Interviewer: How does a nanobody grip a site made mostly of β-strands, where greasy side chains lie among charged ones and backbone groups need hydrogen-bond partners? Our target is a nuclear transport factor 2 family protein from Gammaproteobacteria.

Its sequence is: MSKELELAKYYFDLSNTSDFTAIATLFDEKSTFCTRNLDYFIGVKNIMSMQKAHHGSYQKLHWEVTTVEEVKSGVIRFEFDFSGLNKVNELIQFSGIEYVVIRDGIIRHIDIRSA

The starting nanobody is: EVQLQASGGGLVQAGGSLRLSCAASGRTRRVNIMAWFRQAPGKEREFVTAITRSGDITSYTDSVKGRFTISRDNAKNTVYLEMNSLKPEDTAVYYCATDDKSIVRIGGYYYEPDYWGQGTQVTVSS

In silico complex, binder last:
């Protein structure tokens, strides 16, 4: 198992525990993040602000990884089911595909698509 | 198409218990959130409870919290509703429902699932 694959799996684990301090260590000022709504964020500060807002809109949330594969060196593809209970007690669920691009131990880019 | 078959209703005295089942068939590969709704005579259909595909997260309307428990068995494509401490106010036809959209939202003010079972009658006597 490559270091990149281990790091990408670790990122999903941290997301499931909302460990923003640890998550922030995985990005830098050049990292980018594209959500499935095509919202685009540059830099760890903006990425973490977005992540805190997203997690903060839920009482409970969970990403269930159904498939993970390093499809090219340093490019990891996840298939996942997202589930959440939002602040108005609605259950939200969708399936997605997430690419995590890693170089030199840093997440360079995350790209999320609807499945 | 998803087909839903609800069962397990009946007549019970107040304080009693019932277990409802909802079996899903058809295009069940990606059965998402499963939900129970109910409709009392002369009233609009209302949300009761829902459970995510994994079963890890649930939502309940306030009037049933602590008394009703939703669960699912994905190997059987079946969802259960354990109803305890039943009250006459729980008397209704109970419907299971689901949706197969790419994003599913249940419990919200304006959301209505696309697929419904035929319902099962629950009657709670005083």
């Amino acid at each position: 198992m490559s270091k990149e694959l281990e790091l990408a799996k670790y990122y999903f684990d941290l997301s499931n525990t909302s460990d923003f301090t640890a998550i922030a260590t995985l990005f830098d000022e050049k990292s980018t993040f594209c959500t499935r709504n095509l919202d685009y964020f540059i830099g760890v500060k903006n990425i973490m602000s977005m992540q805190k807002a997203h997690h903060g809109s839920y009482q409970k949330l969970h990403w269930e990884v159904t498939t993970v594969e390093e499809v090219k060196s340093g490019v990891i593809r996840f298939e996942f089911d997202f589930s959440g209970l939002n602040k108005v007690n609605e259950l939200i669920q969708f399936s997605g595909i997430e690419y995590v691009v890693i170089r030199d131990g840093i997440i360079r880019h995350i790209d999320i698509r609807s499945a | 198409e998803v087909q839903l078959q609800a069962s397990g209703g009946g007549l019970v005295q107040a304080g009693g218990s019932l277990r409802l089942s909802c079996a899903a068939s058809g295009r069940t590969r990606r059965v998402n959130i499963m939900a129970w709704f109910r409709q009392a005579p002369g009233k609009e259909r209302e949300f009761v409870t829902a459970i995510t595909r994994s079963g890890d997260i649930t939502s309940y309307t306030d009037s049933v919290k602590g008394r009703f428990t939703i669960s699912r068995d994905n190997a059987k494509n079946t969802v259960y509703l354990e109803m305890n401490s039943l009250k006459p106010e729980d008397t209704a036809v109970y419907y299971c429902a689901t949706d197969d959209k790419s994003i599913v939202r249940i419990g919200g003010y304006y959301y209505e699932p696309d697929y419904w079972g035929q319902g099962t009658q629950v009657t709670v006597s005083s």

Designer: All structures and outcomes here are computed rather than measured, each effect resting on how a predicted interface scores. Numbering is sequential along each chain, with no antibody scheme.

At the start, the binder's CDR3 residues Val104 and Ile106 pair backbone to backbone with target Gln93 and Leu91. Ile33 in CDR1 and Ile57 in CDR2 also rest against that leucine.

Interviewer: What happens in the first round, with N32D, I33W and T58Y?

Designer: The calculation strongly disfavors them, so the start remains the working design. Originally, binder Ile33 lies against target Leu91 and Gln93, while Asn32 grazes target Gln93 and Thr58 grazes target Leu85. The variant has no reliable placement. Tryptophan may be too bulky here, but the edits cannot be judged separately.

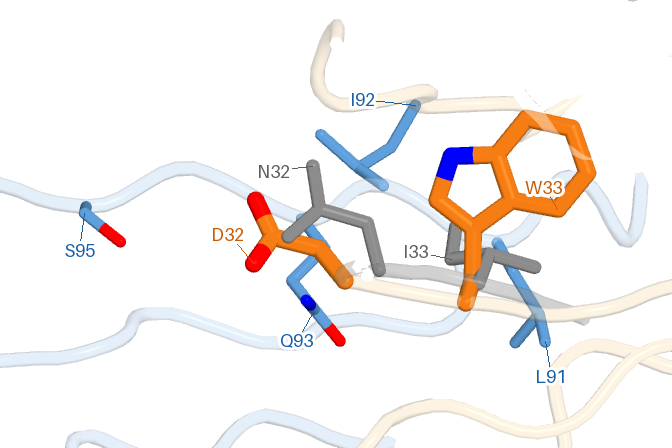
I33W and N32D are laid onto the earlier pose near target Leu91, Ile92, Gln93 and Ser95, with old side chains gray, new ones orange and target residues blue. These views use one predicted model apiece and draw its polar contacts as dashes; only those that persist from model to model count as bonds in the text.

Interviewer: And S102D with G108P, both in CDR3?

Designer: The modelled interface improves, and both are carried forward. Binder Gly108 only skims target Glu90, whereas proline settles against target Asn89 and may stiffen the loop. Binder Asp102 stays as peripheral as the serine. Elsewhere, binder Ala50 gains contact with target Leu91, and binder Ile103 with target Arg36.

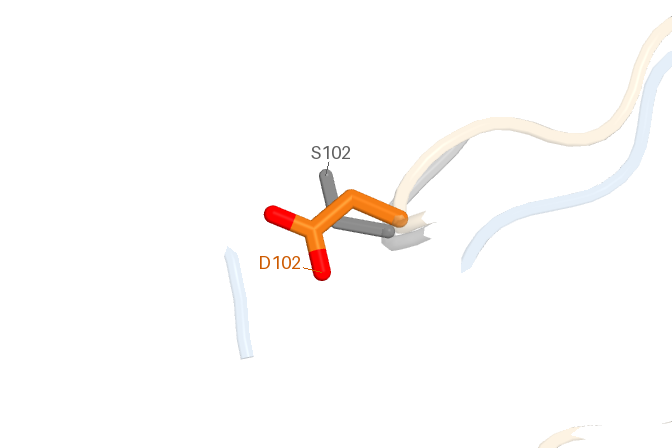
S102D is shown with no target residue near enough to draw.

Interviewer: What about N32K and E112D?

Designer: The score is essentially unchanged, and neither is kept. The longer lysine lies along target Gln93 and Phe94, where asparagine only brushes the glutamine. Binder position 112 has no lasting target contact as either glutamate or aspartate. Added contact does not guarantee a better score.

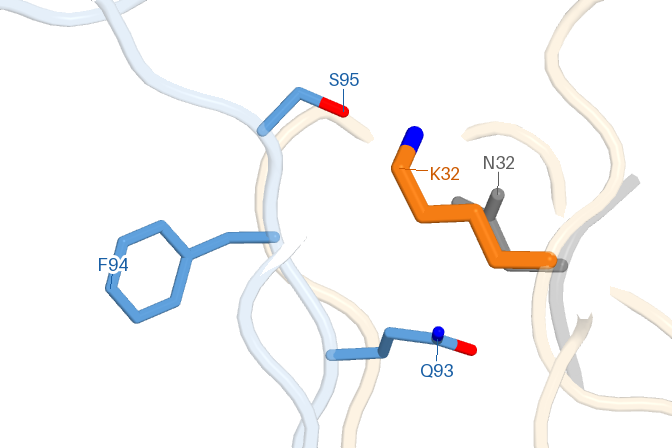
N32K appears beside target Gln93, Phe94 and Ser95.

Interviewer: How do D102G, P108V and Y110G fare?

Designer: They score below the working design and are dropped. Valine loses the proline's contact with target Asn89, and the recently gained contacts with target Leu91 and Arg36 disappear. Binder positions 102 and 110 remain marginal. Removing a proline while adding glycines plausibly loosens CDR3.

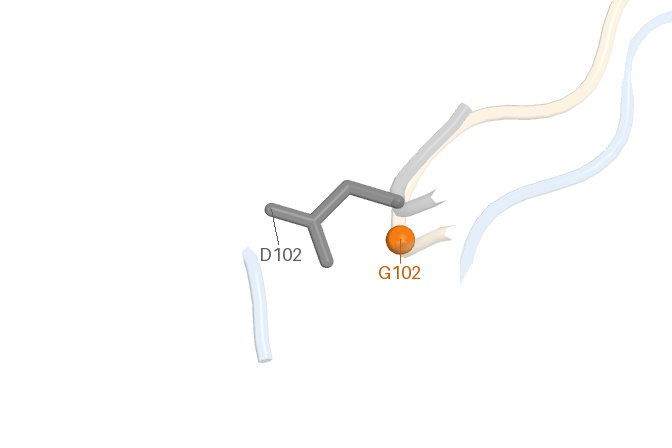
D102G is shown without target residues, none being close enough.

Interviewer: What do S59G, R105L and Y109L do?

Designer: The modelled interaction gets much weaker, so none is retained. In CDR2, glycine gives up the serine's hydrogen bond to the backbone of target Asn89 and its packing against target Leu91. Binder Leu105 still meets target Glu90 and Ile92 but cannot form arginine's salt bridge to the glutamate. Binder Leu109 sits more firmly on target Val88 than tyrosine does, while binder Asp56 comes near the like charge of target Glu64. The cost could have several sources.

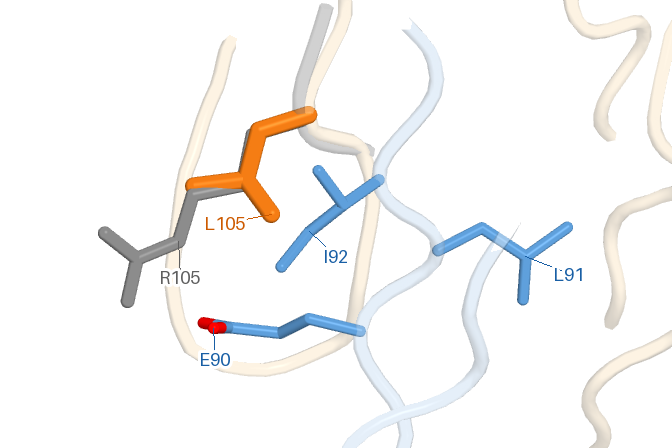
R105L is drawn with target Glu90, Leu91 and Ile92.

Interviewer: And R53K, I57T and I106R?

Designer: That variant is far inferior by the score and is discarded, with no trustworthy pose. In the working design, binder Arg53 forms a salt bridge with target Asp81, Ile57 covers target Lys60, Leu61 and Ser83, and Ile106 pairs with target Leu91. Lysine changes the charged group's geometry, threonine offers less nonpolar surface, and arginine puts charge into the paired strand. Any of these might hurt.

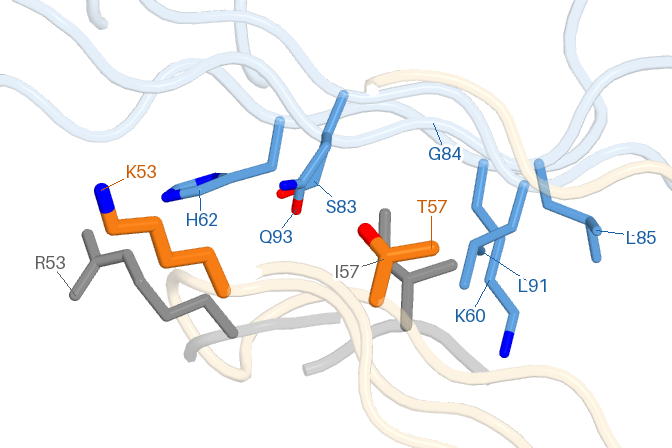
I57T and R53K are shown among target Lys60, His62, Ser83, Gly84, Leu85, Leu91 and Gln93.

Interviewer: What comes of I103F, I106E and Y109K?

Designer: The modelled interface deteriorates sharply, and the working design stands. Beforehand, binder Ile103 touches target Arg36 and Phe94, Ile106 bonds to the target backbone, and Tyr109 skims target Val88 and Glu90. The new contacts are too uncertain to read. Phenylalanine may fit poorly, or glutamate may support a strand less well than a β-branched residue.

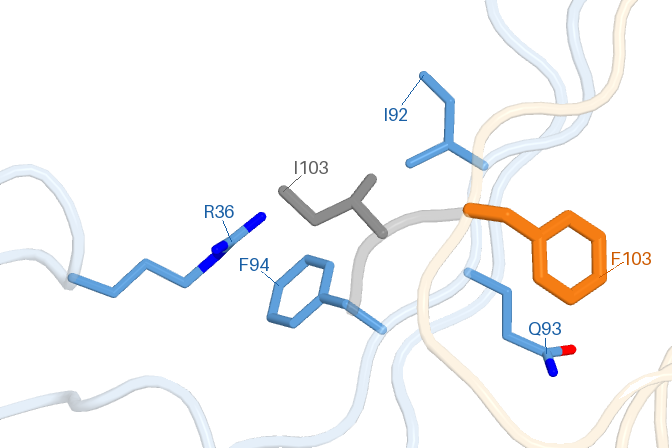
I103F appears with target Arg36, Ile92, Gln93 and Phe94.

Interviewer: Suppose N32K comes with Y109N and Y110N?

Designer: This combination is favored by the calculation and becomes the working design. Binder Asn109 hydrogen-bonds to target Glu90 and lies against it, replacing tyrosine's glancing contact, while Asn110 loses a faint touch on that glutamate. Binder Lys32 rests on target Gln93, and Ile57 picks up target Leu85. Since N32K brings no gain alongside E112D, the new hydrogen bond is an attractive explanation, though it is not isolated.

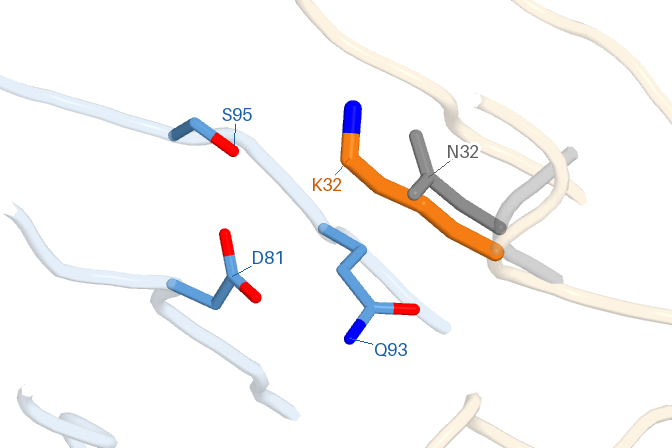
N32K is drawn near target Asp81, Gln93 and Ser95.

Interviewer: How about V31I, T52S and R105I?

Designer: The modelled interaction gets stronger, and all three are kept. Binder Ile105 retains arginine's packing against target Glu90 and Ile92 without the salt bridge. That bridge therefore looks dispensable, and its loss alone is unlikely to explain the R105L round.

Binder Ser52 only grazes target Ser83, Leu91 and Gln93, which threonine presses against, and binder Ala50 and Ser59 lose their packing against that leucine. However, binder Ser54 now meets target Glu64, and Asp56 hydrogen-bonds to target His62, suggesting that CDR2 resettles. Binder position 31 makes no persistent contact either way.

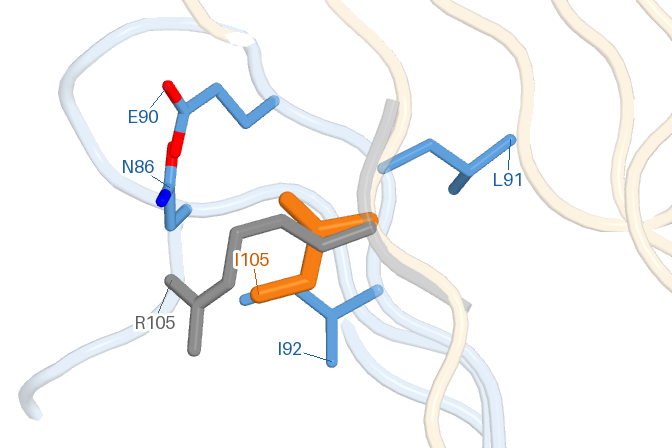
R105I is shown beside target Asn86, Glu90, Leu91 and Ile92.

Interviewer: What follows from R29S, I106V and E112D?

Designer: They are inferior by the score and are left behind. Valine preserves the backbone bond to target Leu91, and binder positions 29 and 112 make no lasting contact before or after. Binder Ser52 gains target Leu91, but Lys32 loses target Phe94 and Ile33 loses target Ile92. The edited residues' own contacts do not explain the decline.

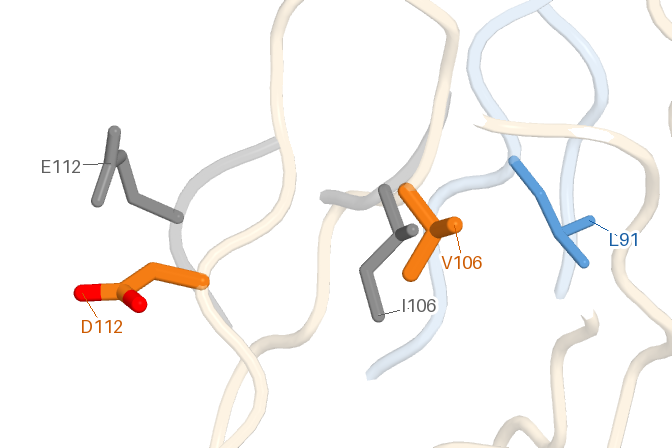
I106V and E112D appear with target Leu91.

Interviewer: And I33Q, T58F and D102W?

Designer: They score far below the working design, which stays. By now binder Asp102 forms a salt bridge with target Arg36, something tryptophan cannot do. Glutamine puts a polar group where binder Ile33 meets target Leu91, Ile92 and Gln93, and phenylalanine adds bulk where Thr58 brushes target Leu85. Without a dependable pose, these are only possible causes.

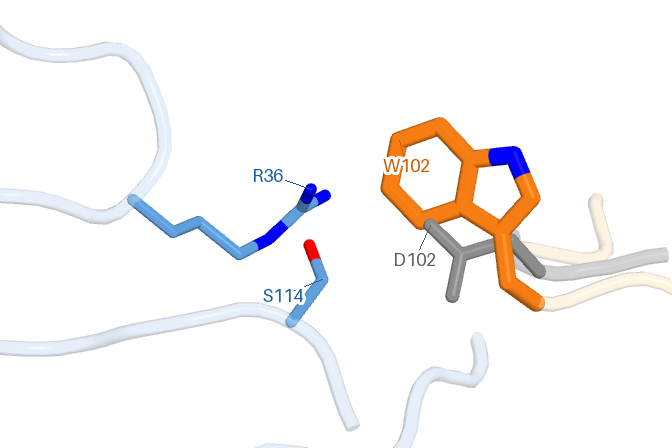
D102W is drawn near target Arg36 and Ser114.

Interviewer: What is the result of I51V, I57L and G107L?

Designer: They are heavily disfavored by the calculation and set aside, again with no credible placement. Binder Ile57 spans target Lys60 through His62, Ser83 through Leu85, and Leu91, so even leucine's different branching might spoil the fit. Alternatively, replacing binder Gly107, which skims target Asn89 and Glu90, may crowd the loop. Binder Ile51 hardly reaches target Leu91.

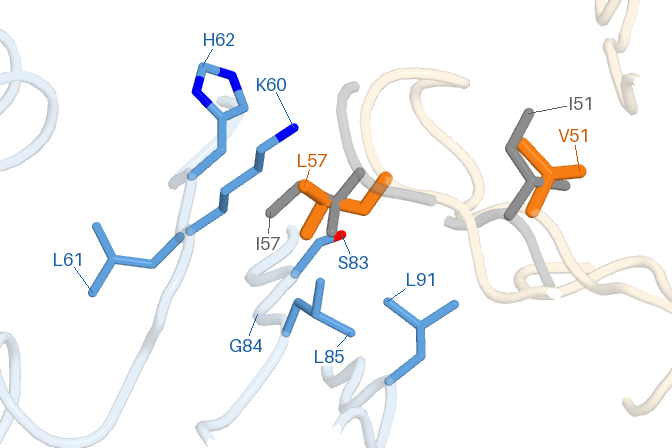
I57L and I51V are shown with target Lys60, Leu61, His62, Ser83, Gly84, Leu85 and Leu91.

Interviewer: How does D56A do with I106V?

Designer: It scores about level with the working design, and the pair is not adopted. Alanine still touches target His62, losing the hydrogen bond but also removing a negative charge near target Glu64, effects that may cancel. Binder Val106 keeps the backbone pairing, and Ser52 again gains target Leu91.

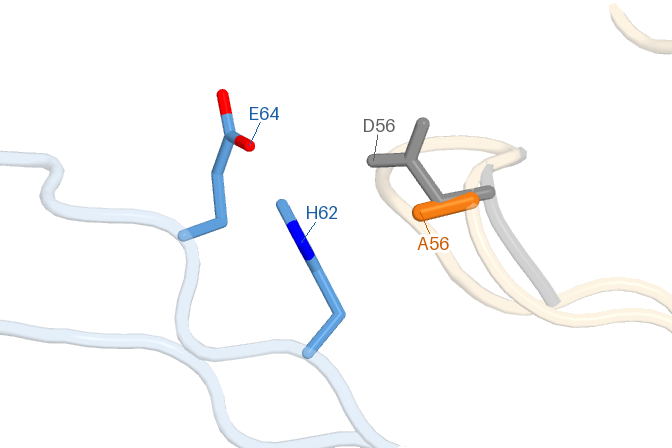
D56A appears beside target His62 and Glu64.

Interviewer: What about A50V, S52D and G107E?

Designer: The modelled interface deteriorates greatly, so none is carried forward. Each edit turns a glancing contact into a closer one: binder Val50 meets target Leu91, Asp52 hydrogen-bonds to target Ser83, and Glu107 presses on target Glu90. Other gains include a backbone bond from binder Asp102 to target Ser95. But the two glutamates put like charges together, binder Ile33 loses target Leu91 and Ile92, and Lys32 loses target Phe94. Repulsion and displaced packing probably outweigh the gains.

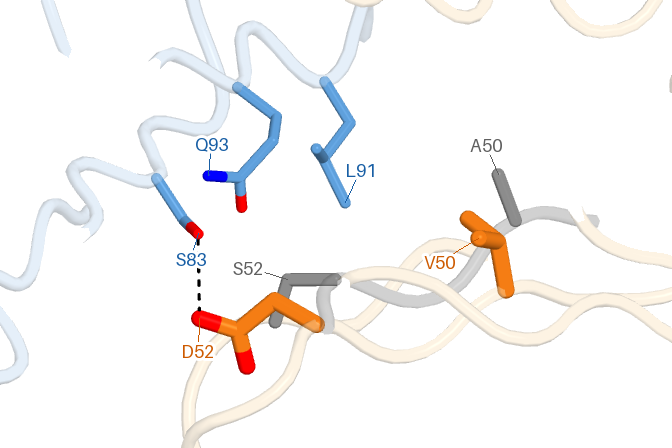
S52D and A50V are drawn with target Ser83, Leu91 and Gln93.

Interviewer: How do I33K, R53Q and D102Q turn out?

Designer: The modelled interaction gets far weaker, and the working design is unchanged. Lysine brings a charge to where binder Ile33 rests on target Leu91, Ile92 and Gln93. The neutral glutamines cannot make the salt bridges that join binder Arg53 to target Asp81 and binder Asp102 to target Arg36. Each change could plausibly hurt, but the variant's pose is too uncertain to show its new contacts.

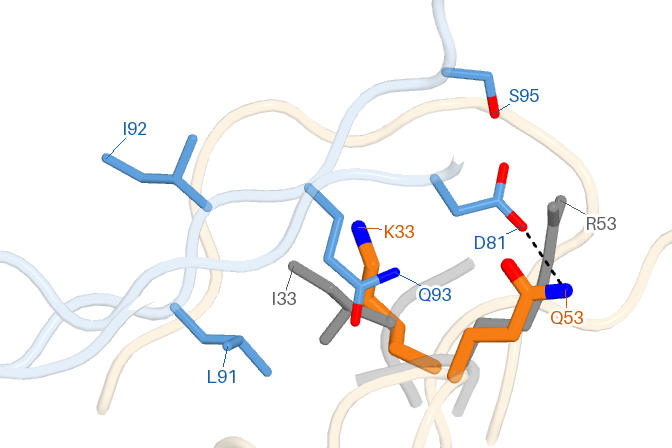
R53Q and I33K are shown near target Asp81, Leu91, Ile92, Gln93 and Ser95.

Interviewer: Which design is best overall?

Designer: The one carrying V31I, N32K, T52S, S102D, R105I, G108P, Y109N and Y110N. It scores far above the start, and its interface is predicted with confidence.

Its sequence is: EVQLQASGGGLVQAGGSLRLSCAASGRTRRIKIMAWFRQAPGKEREFVTAISRSGDITSYTDSVKGRFTISRDNAKNTVYLEMNSLKPEDTAVYYCATDDKDIVIIGPNNYEPDYWGQGTQVTVSS

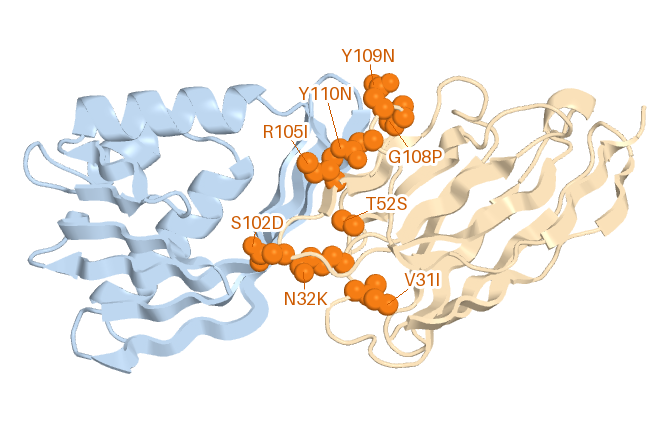
The whole final complex shows the target in pale blue and the binder in pale orange, with side chains that differ from the start as orange spheres.

Interviewer: So what does this target want from a binder?

Designer: The predictions favor a CDR3 strand whose Val104 and Ile106 pair with the backbone of target Gln93 and Leu91, surrounded by β-branched nonpolar side chains. Binder Ile33 and Ile57 cover the area around target Leu91, Ile103 meets target Phe94, and Ile105 meets target Ile92 without needing a charge.

Around these they favor matched polar partners: binder Arg53 for target Asp81, Asp102 for target Arg36, and Ser59 for the backbone of target Asn89. In the binder's CDR3, glycine at 107, proline at 108 and asparagine at 109 suit the stretch facing target Asn89 and Glu90.

They disfavor combinations that put bulky, polar or charged residues at binder position 33, charge at 106 or an acid against target Glu90, or that replace binder Ile57, Arg53 or Asp102. Because the edits come in groups, each single-position preference remains an inference.